# Changing a nanobody against a cyanobacterial protein

Target, a putative restriction endonuclease domain-containing protein from Cyanophyceae: MIATPQPSFLTPQAYFEWEAQQDLRYEYFDGAVFAMTGGSIPHADIAFNMASLLRSRLQGRCKVRNSDAKVGVTDDGPFIYPDVSVTCDGRDRAAQRFSRYPCLIVEVMSPRACHQISQMTQAAM

Starting nanobody, numbered sequentially along its chain: QVQLVESGGGLVQAGGSLRLSCAASGSISNINAMGWYRQAPGKERELVAAITIKGSTTYADSVKGRFTISRDNAKNTVYLQMNSLKPEDTAVYYCNFQGISLIDGEPEIFNYWGKGTPVTVSS

Predicted starting complex, target first:
Amino acid sequence: MIATPQPSFLTPQAYFEWEAQQDLRYEYFDGAVFAMTGGSIPHADIAFNMASLLRSRLQGRCKVRNSDAKVGVTDDGPFIYPDVSVTCDGRDRAAQRFSRYPCLIVEVMSPRACHQISQMTQAAM
Amino acid sequence: QVQLVESGGGLVQAGGSLRLSCAASGSISNINAMGWYRQAPGKERELVAAITIKGSTTYADSVKGRFTISRDNAKNTVYLQMNSLKPEDTAVYYCNFQGISLIDGEPEIFNYWGKGTPVTVSS
């Protein structure tokens, strides 16, 4: 299950190849990988509700994606899996591995009894 | 206008422990990760430990099992508990907060660095 040691340093190319063979998804920056594990049920509910609200407000004008969609800050990383991402940009239509031009990234922060939303960016739209 | 304030460094005998702290003195939005790097004389700066906003951690092989990174979300503070210290752990330790923002429709990385806190481990 988890017998393979986590690598100490990967190039971006090696990260993609290594991640593809894993049972988990991994975020990546500065050569290091960071395992993604499931969130709590309340965290999942908040993330889903945020995604649902955004889809309703955007009415199909943009793609709203869950935490399965990788976002690349540059073509060489960092690579993250935000709880919700939104892209309205046609440049992401040809993307195979990650979204490059989101207009919104949402991370649900849920310290035990508190939930808050950290909006990471302002997009030019 | 954000300043990172490091504390907890100093001189310690081998086998001892230190706890480093790093607190942000301003508002930081869009934090993606926080971490500790170190640089020994004549060597390149290396990642020691990092923790993402989601709580996932990573450690350099040389410190696994001895060092523990943690954070306090309420205080925008990151900690490094350093146990079983060795002379090769001697370095200046730097705190790093990494943020990600979208500017003109593109993601950008913003890094905030502390000034460093020296740690010396005597044999």
């Amino acid at each position: 299950m988890i017998a393979t040691p986590q690598p100490s340093f990967l190039t971006p190319q090696a990260y993609f190849e290594w991640e593809a063979q894993q049972d988990l998804r991994y975020e990546y920056f500065d050569g290091a990988v960071f395992a993604m594990t499931g969130g709590s049920i309340p965290h999942a509910d908040i993330a889903f509700n945020m995604a649902s609200l955004l889809r309703s407000r955007l009415q199909g004008r943009c793609k709203v994606r869950n935490s399965d969609a990788k976002v690349g800050v540059t073509d060489d990383g960092p690579f993250i899996y935000p709880d919700v991402s939104v892209t309205c940009d046609g440049r992401d239509r040809a993307a195979q591995r990650f979204s490059r031009y989101p207009c919104l990234i949402v991370e649900v922060m849920s310290p035990r009894a508190c939930h808050q939303i950290s909006q990471m960016t302002q997009a030019a739209m | 206008q954000v300043q990172l304030v490091e504390s907890g460094g100093g001189l310690v005998q081998a086998g001892g422990s230190l706890r480093l702290s790093c607190a942000a003195s301003g508002s930081i939005s869009n934090i993606n990760a926080m971490g500790w790097y170190r640089q020994a004389p004549g060597k390149e700066r290396e990642l020691v430990a990092a923790i993402t906003i989601k709580g996932s951690t990573t450690y350099a092989d040389s410190v696994k099992g001895r060092f523990t990174i943690s954070r306090d979300n309420a205080k925008n503070t990151v900690y490094l508990q350093m146990n079983s210290l060795k002379p090769e752990d001697t370095a200046v330790y730097y705190c790093n907060f990494q943020g990600i923002s979208l500017i003109d429709g593109e993601p950008e990385i913003f890094n905030y660095w502390g000034k460093g806190t020296p740690v010396t481990v005597s044999s």

All structures and binding changes here are computed predictions, not measurements.

Mutant 1 makes A33I/T57P/L102M in the starting design, the first running best. Ala33 in CDR1 touches target Phe29, Thr57 in CDR2 grazes target Gln6 and Phe34, and Leu102 in CDR3 meets target Pro102, Cys103, Leu104 and Gln122. The changes are predicted to make a better binder, which becomes the running best. Ile33 reaches both Phe29 and Phe34, while Pro57 only brushes Phe34 and Met102 keeps just Cys103. Fuller coverage of the aromatic rings may outweigh the lost contacts, though no change is tested alone.

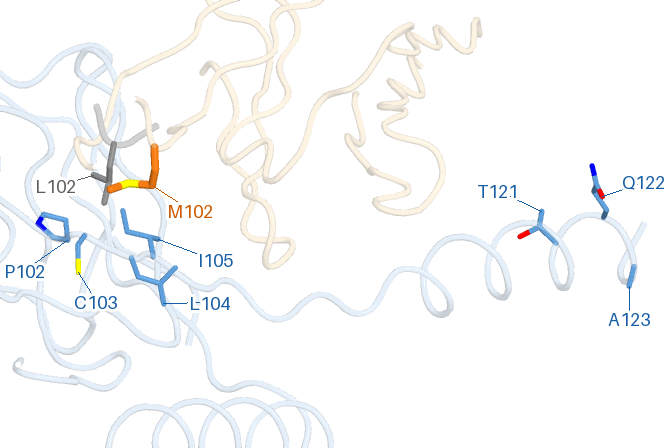
L102M beside target Pro102, Cys103 and Gln122, with the old side chain gray, the new one orange and target residues blue. In every panel, a dashed line is a polar contact in that particular model; the description keeps to bonds found in a majority of the models.

Mutant 2 is I33A/I53R/K54S/S56Y. Ile33 covers the two target phenylalanines. In CDR2, Ile53 touches target Glu107 and Met109, Lys54 lies against target Met36 and forms a salt bridge with Glu107, and Ser56 hydrogen-bonds to the target's Ala35 backbone. Swapping these in is predicted to leave a far weaker binder, so mutant 1 stays. No reliable binding arrangement emerges, perhaps because the salt bridge goes just as bulk arrives on either side.

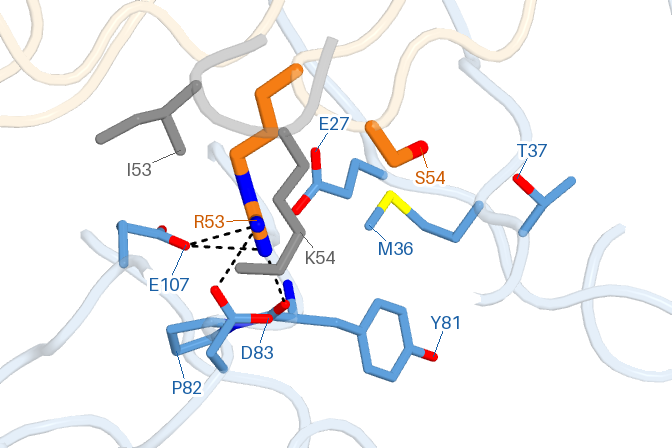
I53R/K54S near target Glu27, Met36 and Glu107.

Mutant 3 is S56D/G105T/P107I. Ser56 holds its backbone hydrogen bond, while in CDR3 Gly105 skims target Pro102 and Cys103, and Pro107 rests against target Val73 and Pro102. The set is expected to weaken binding greatly and is dropped. Asp56 moves to target Met36 and Thr37, Thr105 finds no lasting partner, and Ile107 keeps only Val73. The binder shifts and its Thr52 and Thr58 leave target Phe34, a loss that new hydrogen bonds to Thr37 apparently cannot repay.

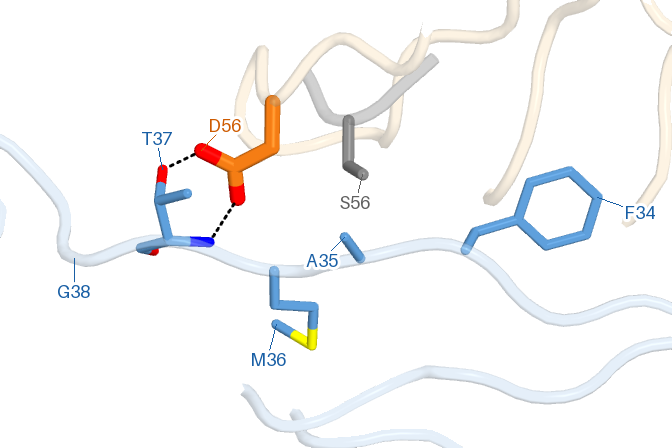
S56D beside target Ala35, Met36 and Thr37.

Mutant 4, S56Y/M102L, replaces the serine bonded to target Ala35 and the methionine touching target Cys103. Engineered into the running best, the pair sharply loosens predicted binding and is discarded. Tyr56 moves to target Met36 and Thr37, Leu102 touches target Gln122, and binder Thr52 and Thr58 again lose Phe34. The resemblance to mutant 3 suggests that a larger residue at 56 displaces CDR2.

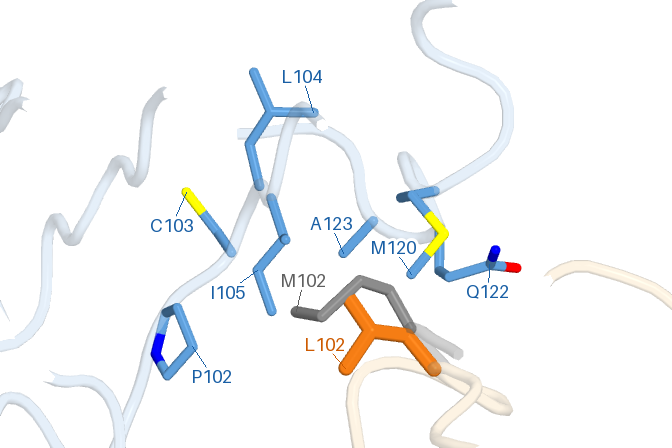
M102L near target Cys103, Leu104 and Gln122.

Mutant 5, I33A/K54L, alters the isoleucine against target Phe29 and Phe34 and the lysine paired with target Glu107. Against the running best, it is predicted to be a much poorer binder and is not kept. The model cannot place it with confidence. The starting design docks with Ala33, so suspicion falls on Leu54, which is nonpolar and cannot pair with a carboxylate.

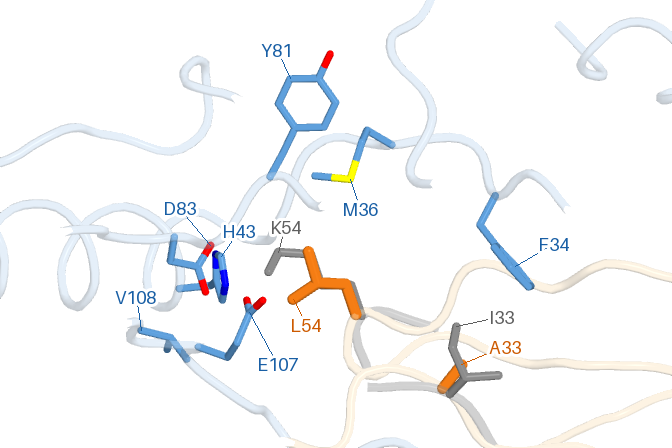
K54L/I33A laid onto the earlier design's pose, near target Phe34, Met36 and Glu107.

Mutant 6 is I33G/A50Y/T58A. Binder Ile33, Ala50 and Thr58 all touch target Phe34, and Ile33 also reaches Phe29. The swaps are predicted to give a far weaker binder, leaving mutant 1 in place. No dependable complex results. Trimming two side chains while greatly enlarging another probably spoils the fit around the Phe34 ring.

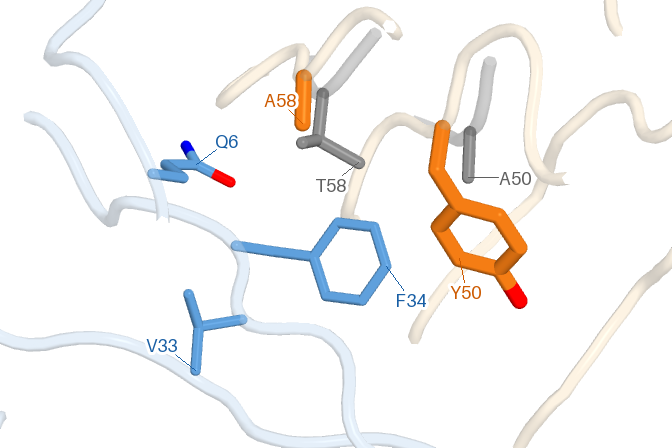
T58A/A50Y near target Gln6, Val33 and Phe34.

Mutant 7 is P57T/M102Y/P107M/E108Q. Pro57 brushes target Phe34, Met102 touches target Cys103, Pro107 meets target Val73 and Pro102, and Glu108 has no stable partner. The combination is expected to improve binding and becomes the running best. Tyr102 spreads across target Pro102, Cys103, Thr121, Gln122 and Ala123, hydrogen-bonding to the Pro102 backbone. Met107 adds target Val71, Thr57 and Gln108 make only glancing contact, and binder Asn30 gains hydrogen bonds to target Met120 and Thr121. Broader packing by CDR3 is a plausible cause, though the changes cannot be separated.

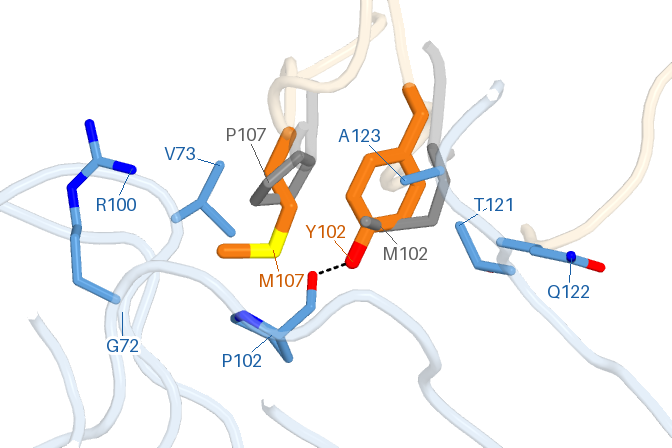
M102Y/P107M among target Val73, Pro102, Thr121 and Gln122.

Mutant 8 is I31V/S56Y/Y102E/Q108V. Ile31 and Gln108 graze target Gln119 and Val73 respectively, Ser56 meets target Phe34 and Ala35, and Tyr102 covers the patch around target Cys103. In the model, these changes loosen binding severely, so mutant 7 remains. Val31 and Glu102 have no lasting contacts, Val108 still grazes Val73, and Tyr56 trades the backbone hydrogen bond for contact with target Met36. A charged glutamate probably suits the largely nonpolar patch poorly, adding to the loss at 56.

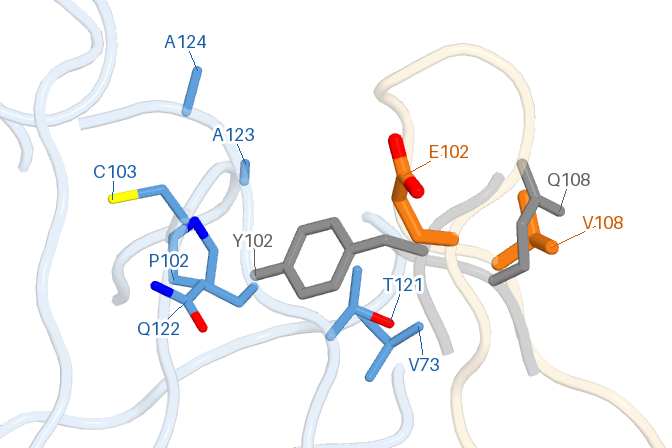
Y102E/Q108V near target Val73, Pro102 and Cys103.

Mutant 9 is N30S/K54R/S56Y/Y102R. Asn30 hydrogen-bonds to target Met120 and Thr121, and Lys54 engages target Met36, Tyr81 and Glu107. Ser56 and Tyr102 sit as before, by target Ala35 and Cys103. Against the running best, the mutant is predicted to be a poorer binder and is set aside. The binder shifts, Ser30 loses contact, Tyr56 meets target Glu27, Met36 and Thr37, and Arg102 retains only Cys103. Arg54 forms salt bridges with target Asp83 and Glu107, which may explain why the drop is milder than in earlier mutants carrying Tyr56.

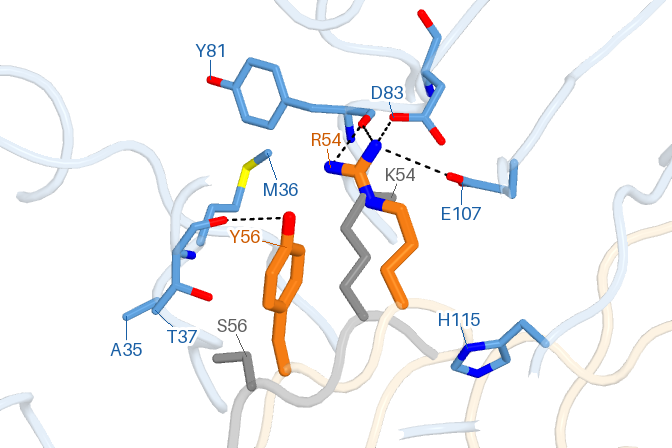
K54R/S56Y near target Met36, Asp83 and Glu107.

Mutant 10 is I33L/Y102F. Ile33 touches target Phe29 and Phe34, and Tyr102 covers its patch while bonding to the target's Pro102 backbone. Swapping in the pair is predicted to yield a stronger binder, the new running best. Leu33 and Phe102 lie against the same residues as their predecessors, but the hydrogen bond disappears, so it seems dispensable. The contacts do not explain the gain.

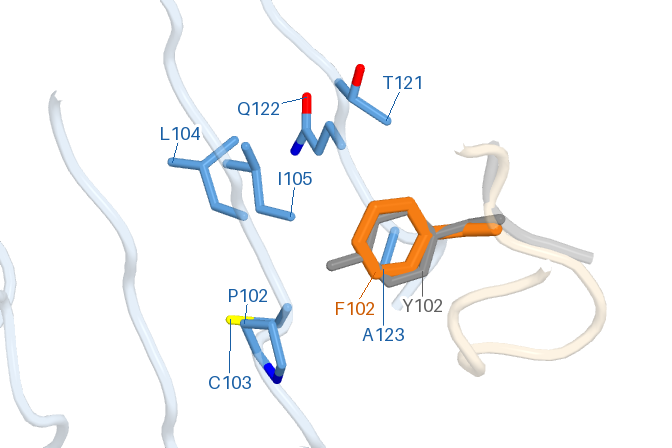
Y102F beside target Pro102, Cys103, Thr121 and Ala123.

Mutant 11 is K54L/G55H/G105F. Lys54 now bridges target Glu27 and Glu107, touches Met36 and bonds to the Tyr81 backbone. Binder Gly55 has no regular partner, and Gly105 skims target Ala123 and Ala124. The changes are expected to weaken binding greatly, so mutant 10 stays. The binder has no convincing placement. Losing the charge is a likely cause, although replacing flexible glycines could also strain the loops.

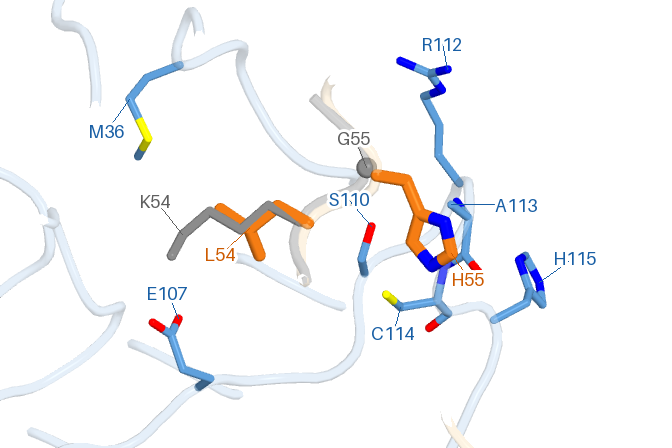
K54L/G55H laid onto the earlier design's pose, near target Met36, Glu107 and His115.

Mutant 12 is K54G/S56Y/F102N/M107P. Lys54 holds the target glutamates, Ser56 bonds to target Ala35, Phe102 covers the Cys103 patch, and Met107 meets target Val71, Val73 and Pro102. Built into the running best, the changes drastically loosen predicted binding and are rejected. The binder docks differently, with Gly54 at target Glu17, Tyr56 at Gln13, and Asn102 and Pro107 around Trp18 and Tyr26. Stripping anchors from both loops probably leaves too little to hold the original site.

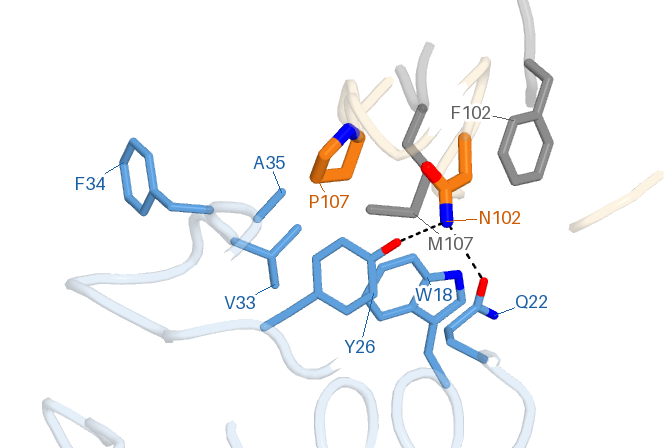
M107P/F102N, with the old binder laid onto the new pose, near target Trp18, Gln22 and Tyr26.

Mutant 13, L33A/K54L, replaces the leucine against the target phenylalanines and the lysine between the target glutamates. It is predicted to bind far more poorly than the running best and goes no further. As in mutant 5, the placement is unreliable, suggesting that the reworked CDR3 cannot make up for these losses.

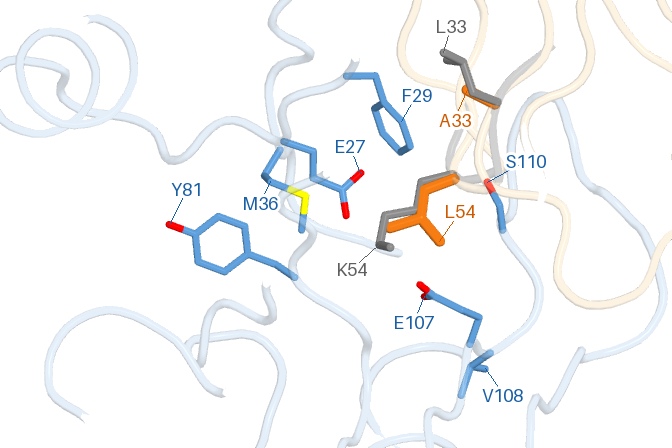
K54L/L33A laid onto the earlier design's pose, near target Glu27, Phe29 and Glu107.

Mutant 14 is F102L/Q108I. Phe102 spans the patch from target Pro102 to Ala123, and Gln108 grazes target Val73. The swaps are predicted to leave an about equally good binder, so mutant 10 is retained. Leu102 touches target Cys103, Leu104 and Ala123. Ile108 makes no lasting contact, but binder Ile109 regains Val73. A sizeable hydrophobic side chain seems sufficient at 102, even without a ring.

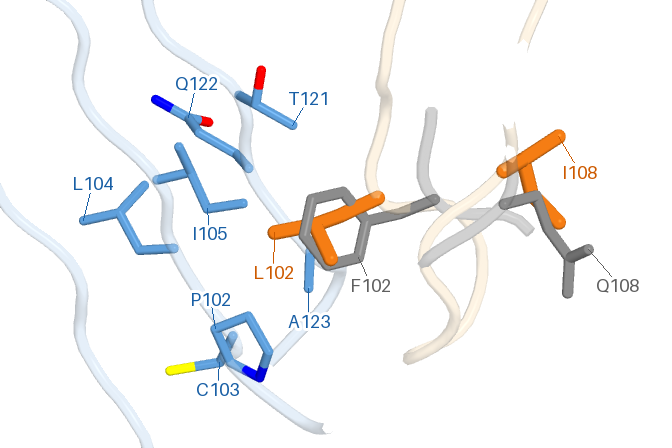
F102L/Q108I near target Cys103, Leu104 and Ala123.

Mutant 15 is F102N/M107P/Q108E. Phe102 covers the same patch, Met107 touches target Val71, Val73 and Pro102, and Gln108 brushes Val73. The set is expected to weaken binding and is not adopted. The binder shifts, Asn102 only skims target Cys103 and Leu104, Pro107 keeps just Pro102, and Glu108 loses contact. Reduced nonpolar packing is the likely cost.

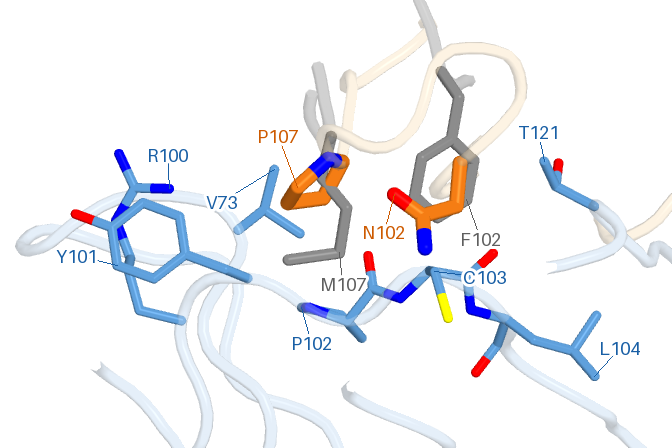
F102N/M107P near target Val73, Pro102 and Cys103.

Mutant 16 is T57S/F102L/N111L. Thr57 grazes target Phe34, Phe102 lies across the Cys103 patch, and Asn111 in CDR3 brushes target Asp30. Engineered into the running best, the changes roughly preserve predicted binding, so it is not replaced. The binder shifts, Ser57 still grazes Phe34, Leu102 keeps Cys103, and Leu111 has no steady partner. Positions 57 and 111 appear peripheral, and leucine is again tolerated at 102.

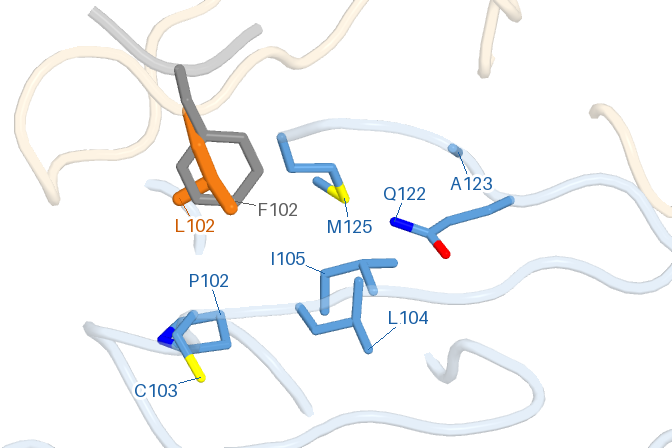
F102L near target Pro102, Cys103 and Ala123.

The overall best is mutant 10, which differs from the start by A33L/L102F/P107M/E108Q. It is predicted to bind far better than the starting design, with a confidently modelled interface.

Final sequence: QVQLVESGGGLVQAGGSLRLSCAASGSISNINLMGWYRQAPGKERELVAAITIKGSTTYADSVKGRFTISRDNAKNTVYLQMNSLKPEDTAVYYCNFQGISFIDGEMQIFNYWGKGTPVTVSS

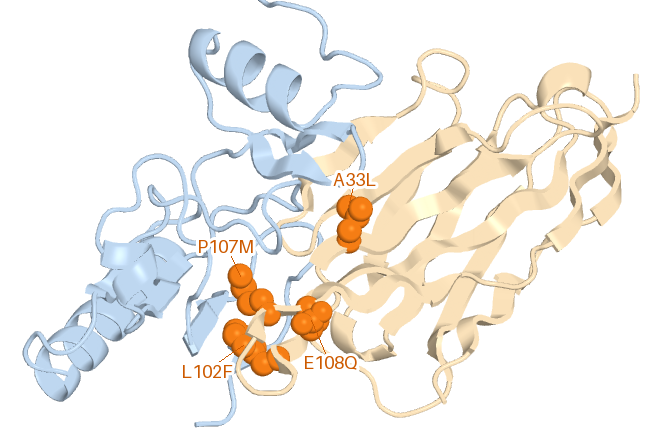
The final complex, with the target pale blue, the binder pale orange and side chains that differ from the start as orange spheres.

Against this target, the predictions favor hydrophobic packing around a charged anchor, though every mutant combines changes, so single preferences are inferred. Binder position 33 suits leucine or isoleucine against target Phe29 and Phe34, with compact Ala50, Thr52 and Thr58 also surrounding Phe34. Position 54 favors a positive charge, with lysine reaching target Glu27 and Glu107, and position 56 a small serine bonded to the target's Ala35 backbone. In CDR3, phenylalanine or leucine at 102 suits the target's Cys103 patch, and methionine at 107 fits against target Val71, Val73 and Pro102. Binder positions 57, 108 and 111 look more permissive. The predictions disfavor a neutral residue at 54, tyrosine or aspartate at 56, a charged or small polar residue at 102, and reshaping the side chains that enclose target Phe34 too drastically.